Mutating a minibinder against a bacterial N-acetyltransferase

The target was an N-acetyltransferase from the Terrabacteria group, possibly one domain of a larger protein.

Target sequence: MRYISSKHIPTEELQKLYNDAGWFNYTYDLNKLNQAFSHSLYVLSVWDDTELIGLIRLVGDGISIVLIQDLLVKTKYQNQGIGSSLIDKVLKRYKDVMQIVCLTDNQENTKSFYKKRGLSHVSNYNVVAMAEIKPHI

The starting design was a helical minibinder of 75 residues.

Starting sequence: SPLSDEVIEIITKFQLRLFLILLNAESKEEREAAEDMVYNLKIIKRKGGATKEDLKEIAKEMDEVFPGKDFLELV

A model of the two together, with the target as the first chain:
Amino acid sequence: MRYISSKHIPTEELQKLYNDAGWFNYTYDLNKLNQAFSHSLYVLSVWDDTELIGLIRLVGDGISIVLIQDLLVKTKYQNQGIGSSLIDKVLKRYKDVMQIVCLTDNQENTKSFYKKRGLSHVSNYNVVAMAEIKPHI
Amino acid sequence: SPLSDEVIEIITKFQLRLFLILLNAESKEEREAAEDMVYNLKIIKRKGGATKEDLKEIAKEMDEVFPGKDFLELV
Repeated sequence: MRYISSKHIPTEELQKLYNDAGWFNYTYDLNKLNQAFSHSLYVLSVWDDTELIGLIRLVGDGISIVLIQDLLVKTKYQNQGIGSSLIDKVLKRYKDVMQIVCLTDNQENTKSFYKKRGLSHVSNYNVVAMAEIKPHI
Repeated sequence: SPLSDEVIEIITKFQLRLFLILLNAESKEEREAAEDMVYNLKIIKRKGGATKEDLKEIAKEMDEVFPGKDFLELV
């Protein structure tokens, strides 16, 4: 498997990966999804030859804040350490950034995954998250 | 869909410049970044569908990664 840092990923491969995860809200408008990728701070993808296996997509300025927006691994490749490799690589790359944040599933295994890497619930910093979330891109 | 002759020509120019960067790479980070871009262009070429506009965005990304190499001028 090969890890690649590039914001350009073929649209067919993005559609397959996001739909495999059930993230149809992102593939609703593929042109906007591609535009979101081009406006991202950093994208790290993992490939088996020409098949996209997974990716992590970051937004932010890379100095004061990095937001982990997407972390996806195709279902059949899960539980092989690929998701851990993706996040550990970007945490190393941005080890000096002031804030690293994500919004993630309210599941214990997902929370534990990020907590092991030093991300805490925002209430530990005496702040809250405020959001409006629309149904699709 | 097959890439146009214009798009293929631009990809070829990108690959040639990336090989020059590889020949002159002074750090592991620069070498690895150039190798990743070569691999990405291989994927783009095999998958097809890329437009000149897509190559402009790729060139902008490469110019951020390799300052002063002027990839956008090749488009």

The site lay mainly on the target's first strand (R2, I4), the loop after it (S6, K7, H8, P10), helical E13, and a neighboring strand and loop (W47, D49, T50). The binder met it with its second and third helices. All structures and binding changes described here were computed, and none was checked by experiment.

Variant 1. Our model estimated that D36S, Y39R and I43A together diminished binding. No reliable pose emerged. Binder D36 had formed a salt bridge with target R2, Y39 had lain against target R2 and I4, and I43 against target P10 and W47. Trading an acid for a base near R2 while shrinking a hydrophobic side chain plausibly hurt.

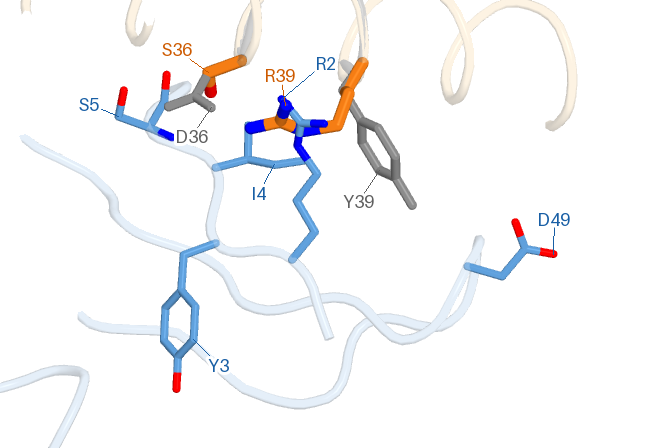
Y39R and D36S overlaid on the earlier pose near target R2, I4 and D49, with old side chains gray, new ones orange and target residues blue. These views use one predicted model apiece and draw its polar contacts as dashes; the text goes by what most predictions agree on, which may be fewer bonds.

Variant 2. For R46Y with E61L, the predicted binding call was a loss, with the placement uncertain. Binder R46 had touched target T50, while E61 had hydrogen-bonded to target S6 and the K7 backbone. A leucine side chain cannot make those bonds.

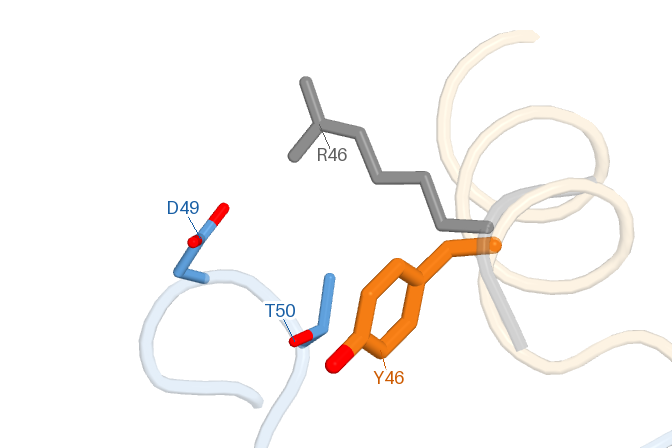
R46Y overlaid on the earlier pose, beside target D49 and T50.

Variant 3. As a result of Y39I and K47T, predicted affinity fell sharply, and no dependable pose remained. Binder K47 had reached across target P10 and T50 and paired with E13. Threonine lacks that reach and charge, although losing the ring at 39 may also have mattered.

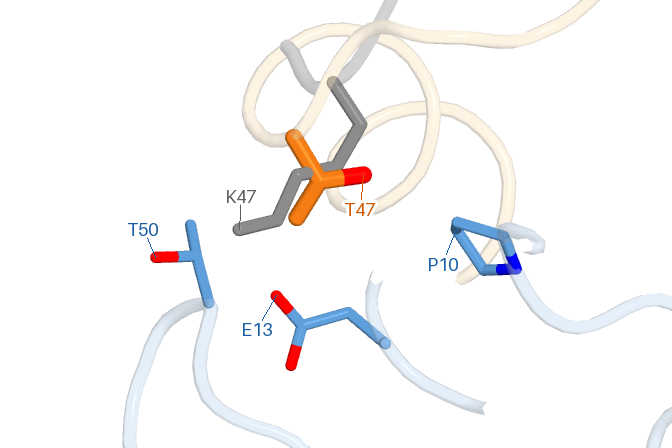
K47T with target P10, E13 and T50.

Variant 4. In the D54Q, E61R, E64Q variant, modelled binding was much weaker than in the best design so far. Binder D54 had touched target H8, and E61 and E64 had engaged target K7. The new pose was unresolved, but replacing three acids beside a lysine-bearing loop probably spoiled the charge match.

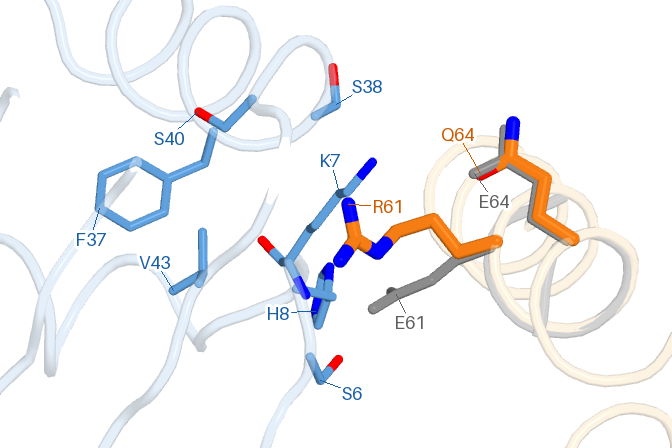
E61R and E64Q overlaid on the earlier pose, near target S6, K7 and H8.

Variant 5. D36K, D54E and E61A yielded a binder expected to grip less firmly, without a trustworthy pose. Lysine replaced the acid that had paired with target R2, and alanine removed the group bonding to target S6 and K7. Either could have outweighed the conservative change beside target H8.

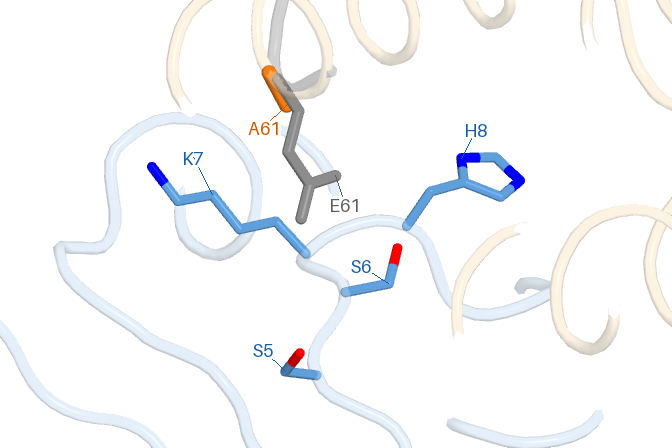
E61A overlaid on the earlier pose, near target S6, K7 and H8.

Variant 6. The I43M, D54P variant was predicted to bind far less strongly, and its position was unclear. Methionine kept a hydrophobic side chain where isoleucine had met target P10 and W47. Proline, which lacks a backbone amide hydrogen, may have disturbed the binder's third helix near target H8.

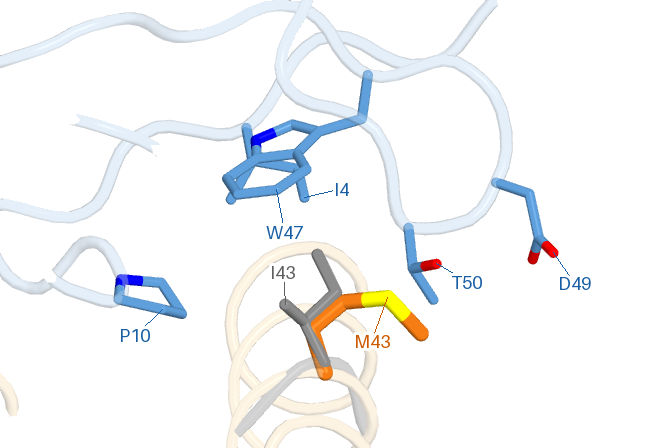
I43M overlaid on the earlier pose, near target P10 and W47.

Variant 7. Our model estimated that K47W, I58H and E61Y greatly diminished binding. Rings replaced the binder's partners for target E13, H8 and S6, respectively. Crowding and a lost salt bridge were plausible causes, though no firm pose was available to show them.

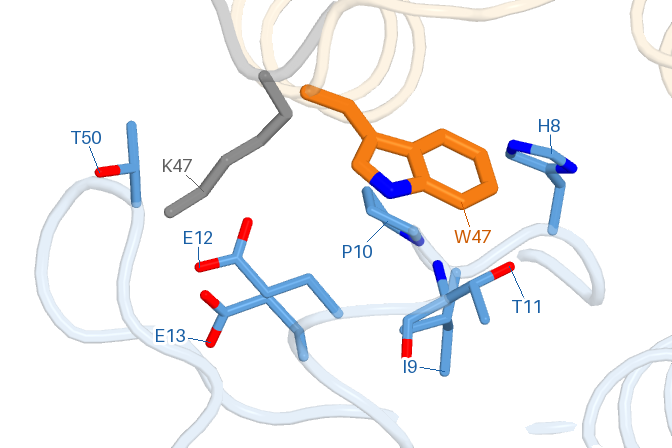
K47W overlaid on the earlier pose, near target P10, E13 and T50.

Variant 8. The computed call for I43L with R46Q was a loss, again with no settled pose. Leucine preserved the hydrophobic character facing target P10 and W47, whereas glutamine removed a positive charge near target T50 and D49. Their effects could not be separated.

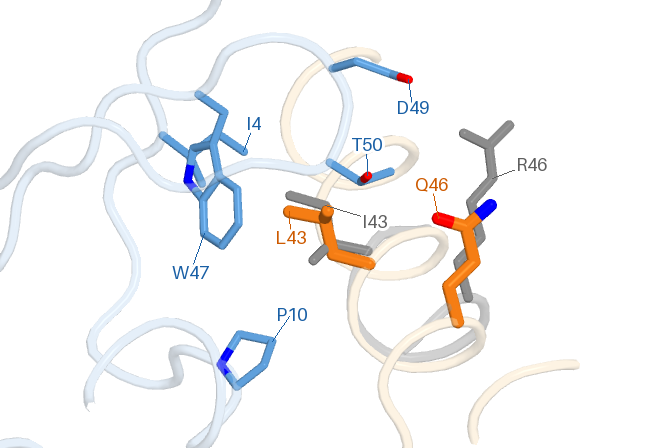
I43L and R46Q with target P10, W47, D49 and T50.

Variant 9. With D54L and E57R, predicted affinity dropped steeply. Binder D54 had rested on target H8, and E57 had only grazed target S38. Those modest contacts did not explain the drop, and the variant could not be placed reliably.

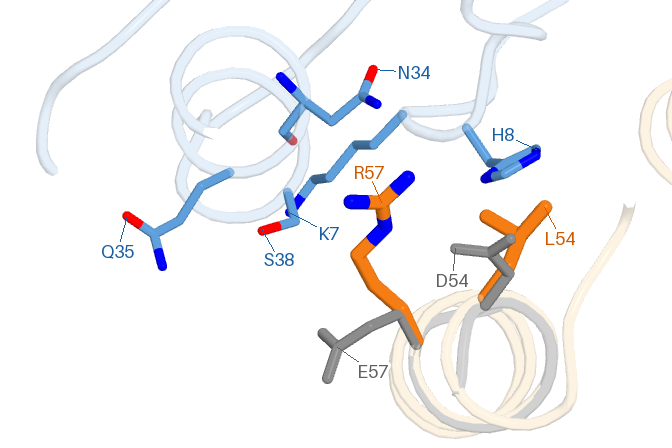
D54L and E57R overlaid on the earlier pose, near target H8 and S38.

Variant 10. In the N40Y, I43L variant, modelled binding was much stronger, making it the best design so far. Binder N40 had touched target I4 and hydrogen-bonded to S6. Tyrosine covered both, reached target W47 and hydrogen-bonded to the H8 backbone instead. Binder L43 kept target W47 and exchanged P10 for T50. A few contacts disappeared, including binder E35's hydrogen bond with target R2. Since I43L had also appeared in variant 8, the tyrosine, offering both a broad ring and a hydroxyl, seemed the likelier contributor.

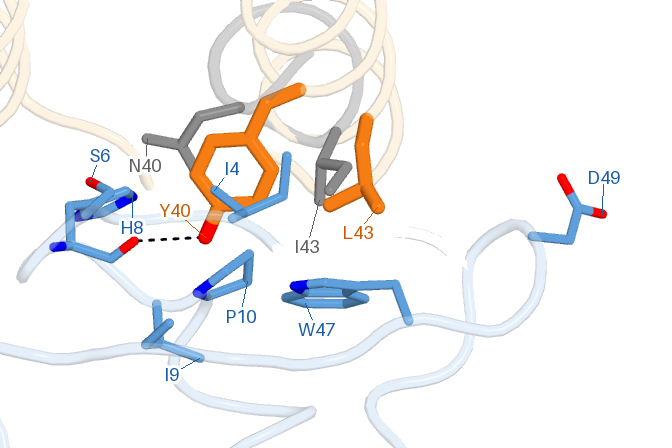
N40Y and I43L with target I4, S6, H8 and W47.

Variant 11. D36E, V38R and D54L yielded a binder expected to grip more firmly, and all three were carried forward. The longer acid at 36 left target R2 to touch I4 and hydrogen-bond with the side chain and backbone of S5. Binder L54 added target P10 to its H8 contact, suiting a nonpolar side chain, while position 38 made no steady contact. Binder R46 and K47 gained salt bridges to target D49 and E12, respectively, although two backbone hydrogen bonds and binder I44's contact with target H8 were lost. D54L had also been in variant 9, so its context evidently mattered.

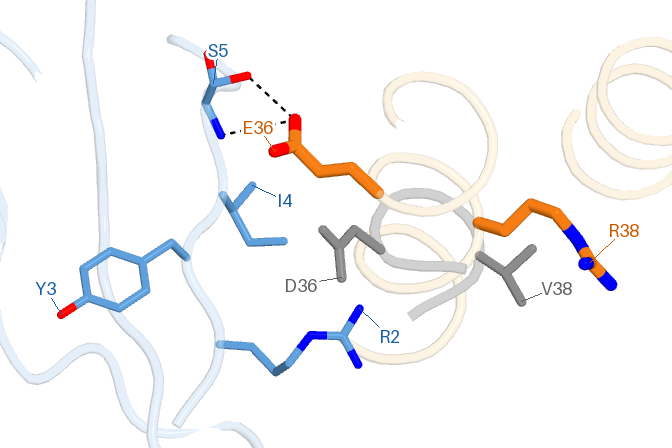
D36E and V38R with target R2, I4 and S5.

Variant 12. The E36L, Y39H, K47Y variant was predicted to bind far less strongly than the best design so far, with no convincing pose. Leucine could not keep the hydrogen bonds to target S5, histidine offered target R2 and I4 a smaller ring, and tyrosine could not form salt bridges with target E12 and E13.

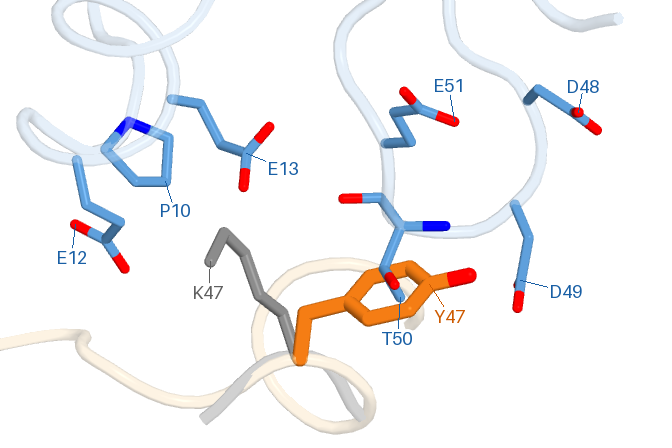
K47Y overlaid on the earlier pose, near target P10, E12 and E13.

Variant 13. Our model estimated that L22A and P67G left binding about the same, and they were not kept. Neither position, in the binder's first helix and a loop, steadily touched the target before or after, and the interface shifted only a little.

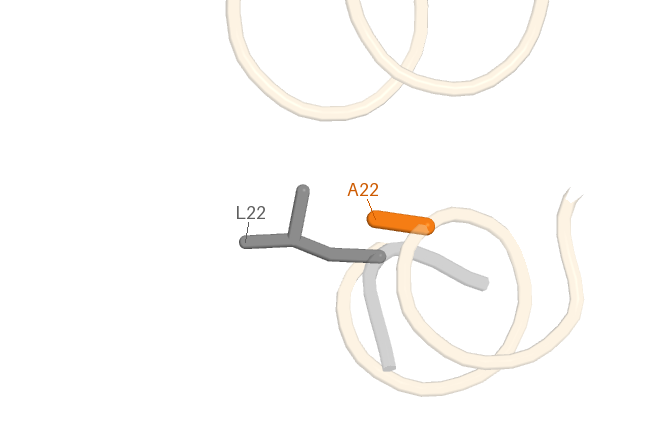
L22A, with no target residue close enough to draw.

Variant 14. For L54V with E61T, the predicted call was a large loss. The binder took a different pose, in which neither position held a steady contact. Both new side chains are shorter and less favorable in helices, which may have cost L54's packing on target H8 and P10 and E61's hydrogen bonds to target S6 and K7.

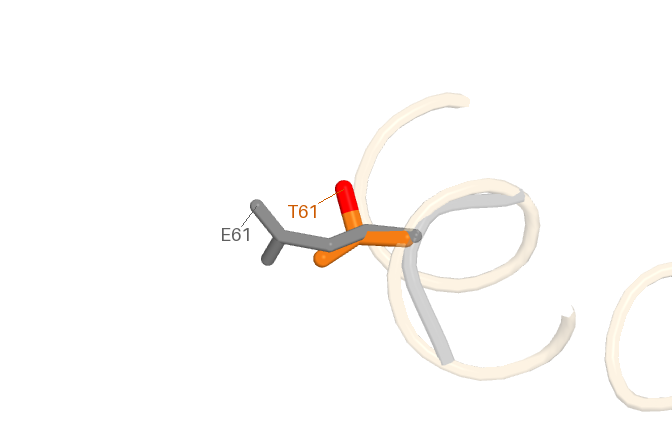
E61T, with the old binder overlaid on the new pose and no target residue close enough to draw.

Variant 15. As a result of R31K, M37Y and I44L, predicted affinity increased, and this became the best design so far. None of the three old side chains had been in steady contact. Binder L44 now packed against target P10, Y37 brushed target S6, and K31 stayed clear. Binder I58 also regained target H8. Better nonpolar packing around this loop was a reasonable explanation, though no mutation was tested alone.

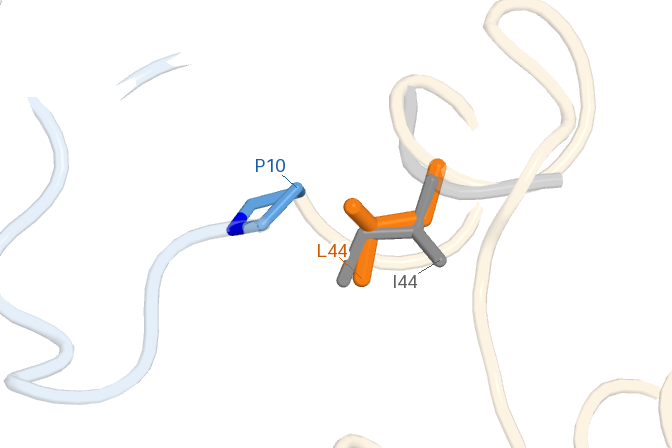
I44L with target P10.

Variant 16. In the E35R, E36M, Y39D variant, modelled binding was about as strong as in the best design so far, which was retained. Position 35 lost its faint touch on target R2. Methionine still lay against target I4 and S5, without hydrogen bonds, while aspartate gave up I4 but formed a salt bridge with R2. That bridge may have offset the losses, which included binder Y40's contact with target W47 and I58's with H8.

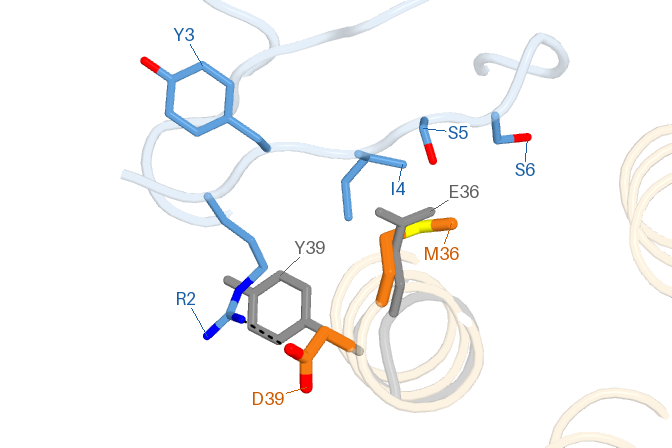
E36M and Y39D with target R2, I4 and S5.

Variant 17. E35L, L43W and L44F yielded a binder expected to grip far less firmly. Leucine at 35 made no steady contact, and phenylalanine kept target P10. Tryptophan retained target W47 but left T50 for P10 and E13, while binder K47 lost both salt bridges. The bulkier rings probably displaced that lysine from its acidic partners.

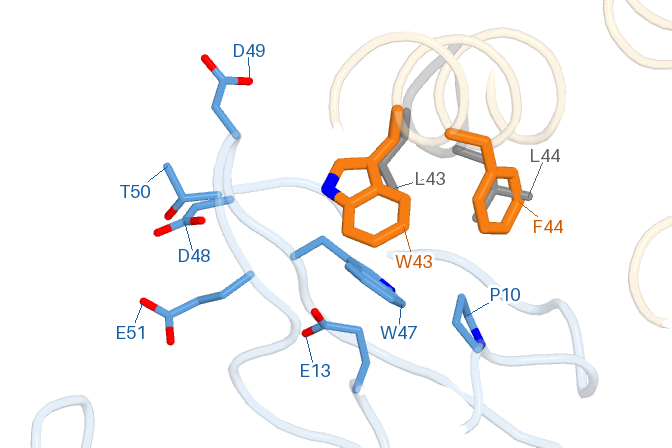
L43W and L44F with target P10, E13 and W47.

Variant 18. The K47R, E61P variant was predicted to bind far less strongly, and its pose was undetermined. Arginine kept the charge facing target E12 and E13 but changed its shape. Proline removed the side chain bonding to target S6 and K7 and likely distorted the binder's third helix.

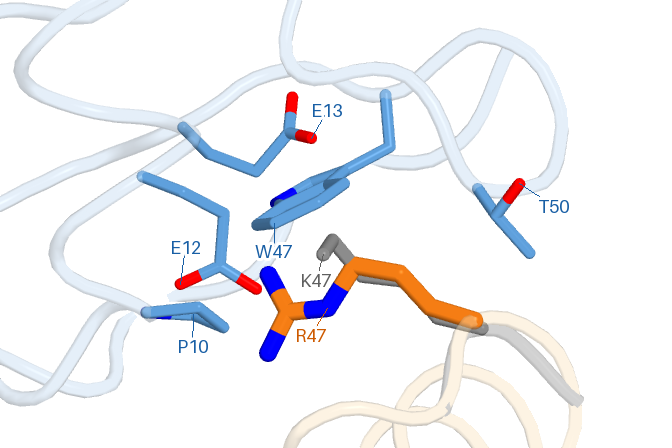
K47R overlaid on the earlier pose, near target P10, E12 and E13.

The best design overall was variant 15, carrying R31K, D36E, M37Y, V38R, N40Y, I43L, I44L and D54L. It was predicted to bind far better than the start, with a confidently modelled interface.

Final sequence: SPLSDEVIEIITKFQLRLFLILLNAESKEEKEAAEEYRYYLKLLKRKGGATKELLKEIAKEMDEVFPGKDFLELV

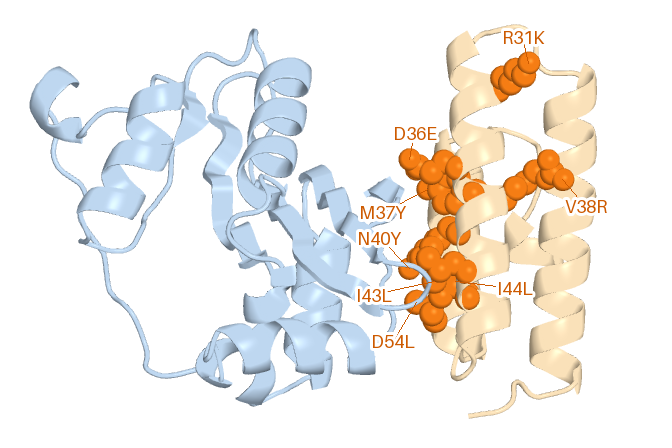
The final complex, with the target pale blue, the binder pale orange and side chains that differ from the start as orange spheres.

The predictions favored a nonpolar core on the binder: tyrosine at 40 spanning target I4, S6 and W47, leucines at 43, 44 and 54 around target W47, P10 and H8, and I58 against H8. Around that core, they favored binder K47 facing target E12 and E13, R46 facing D49, and E61 hydrogen-bonding to the S6–K7 loop. The edge near target R2 and S5 was more forgiving, accepting either glutamate and tyrosine or methionine and aspartate at binder positions 36 and 39.

The predictions disfavored prolines in the third helix, added positive charge on its target-facing side, and large rings at both 43 and 44. Every variant that replaced binder K47 or E61 was also predicted to bind less well, although each carried other mutations.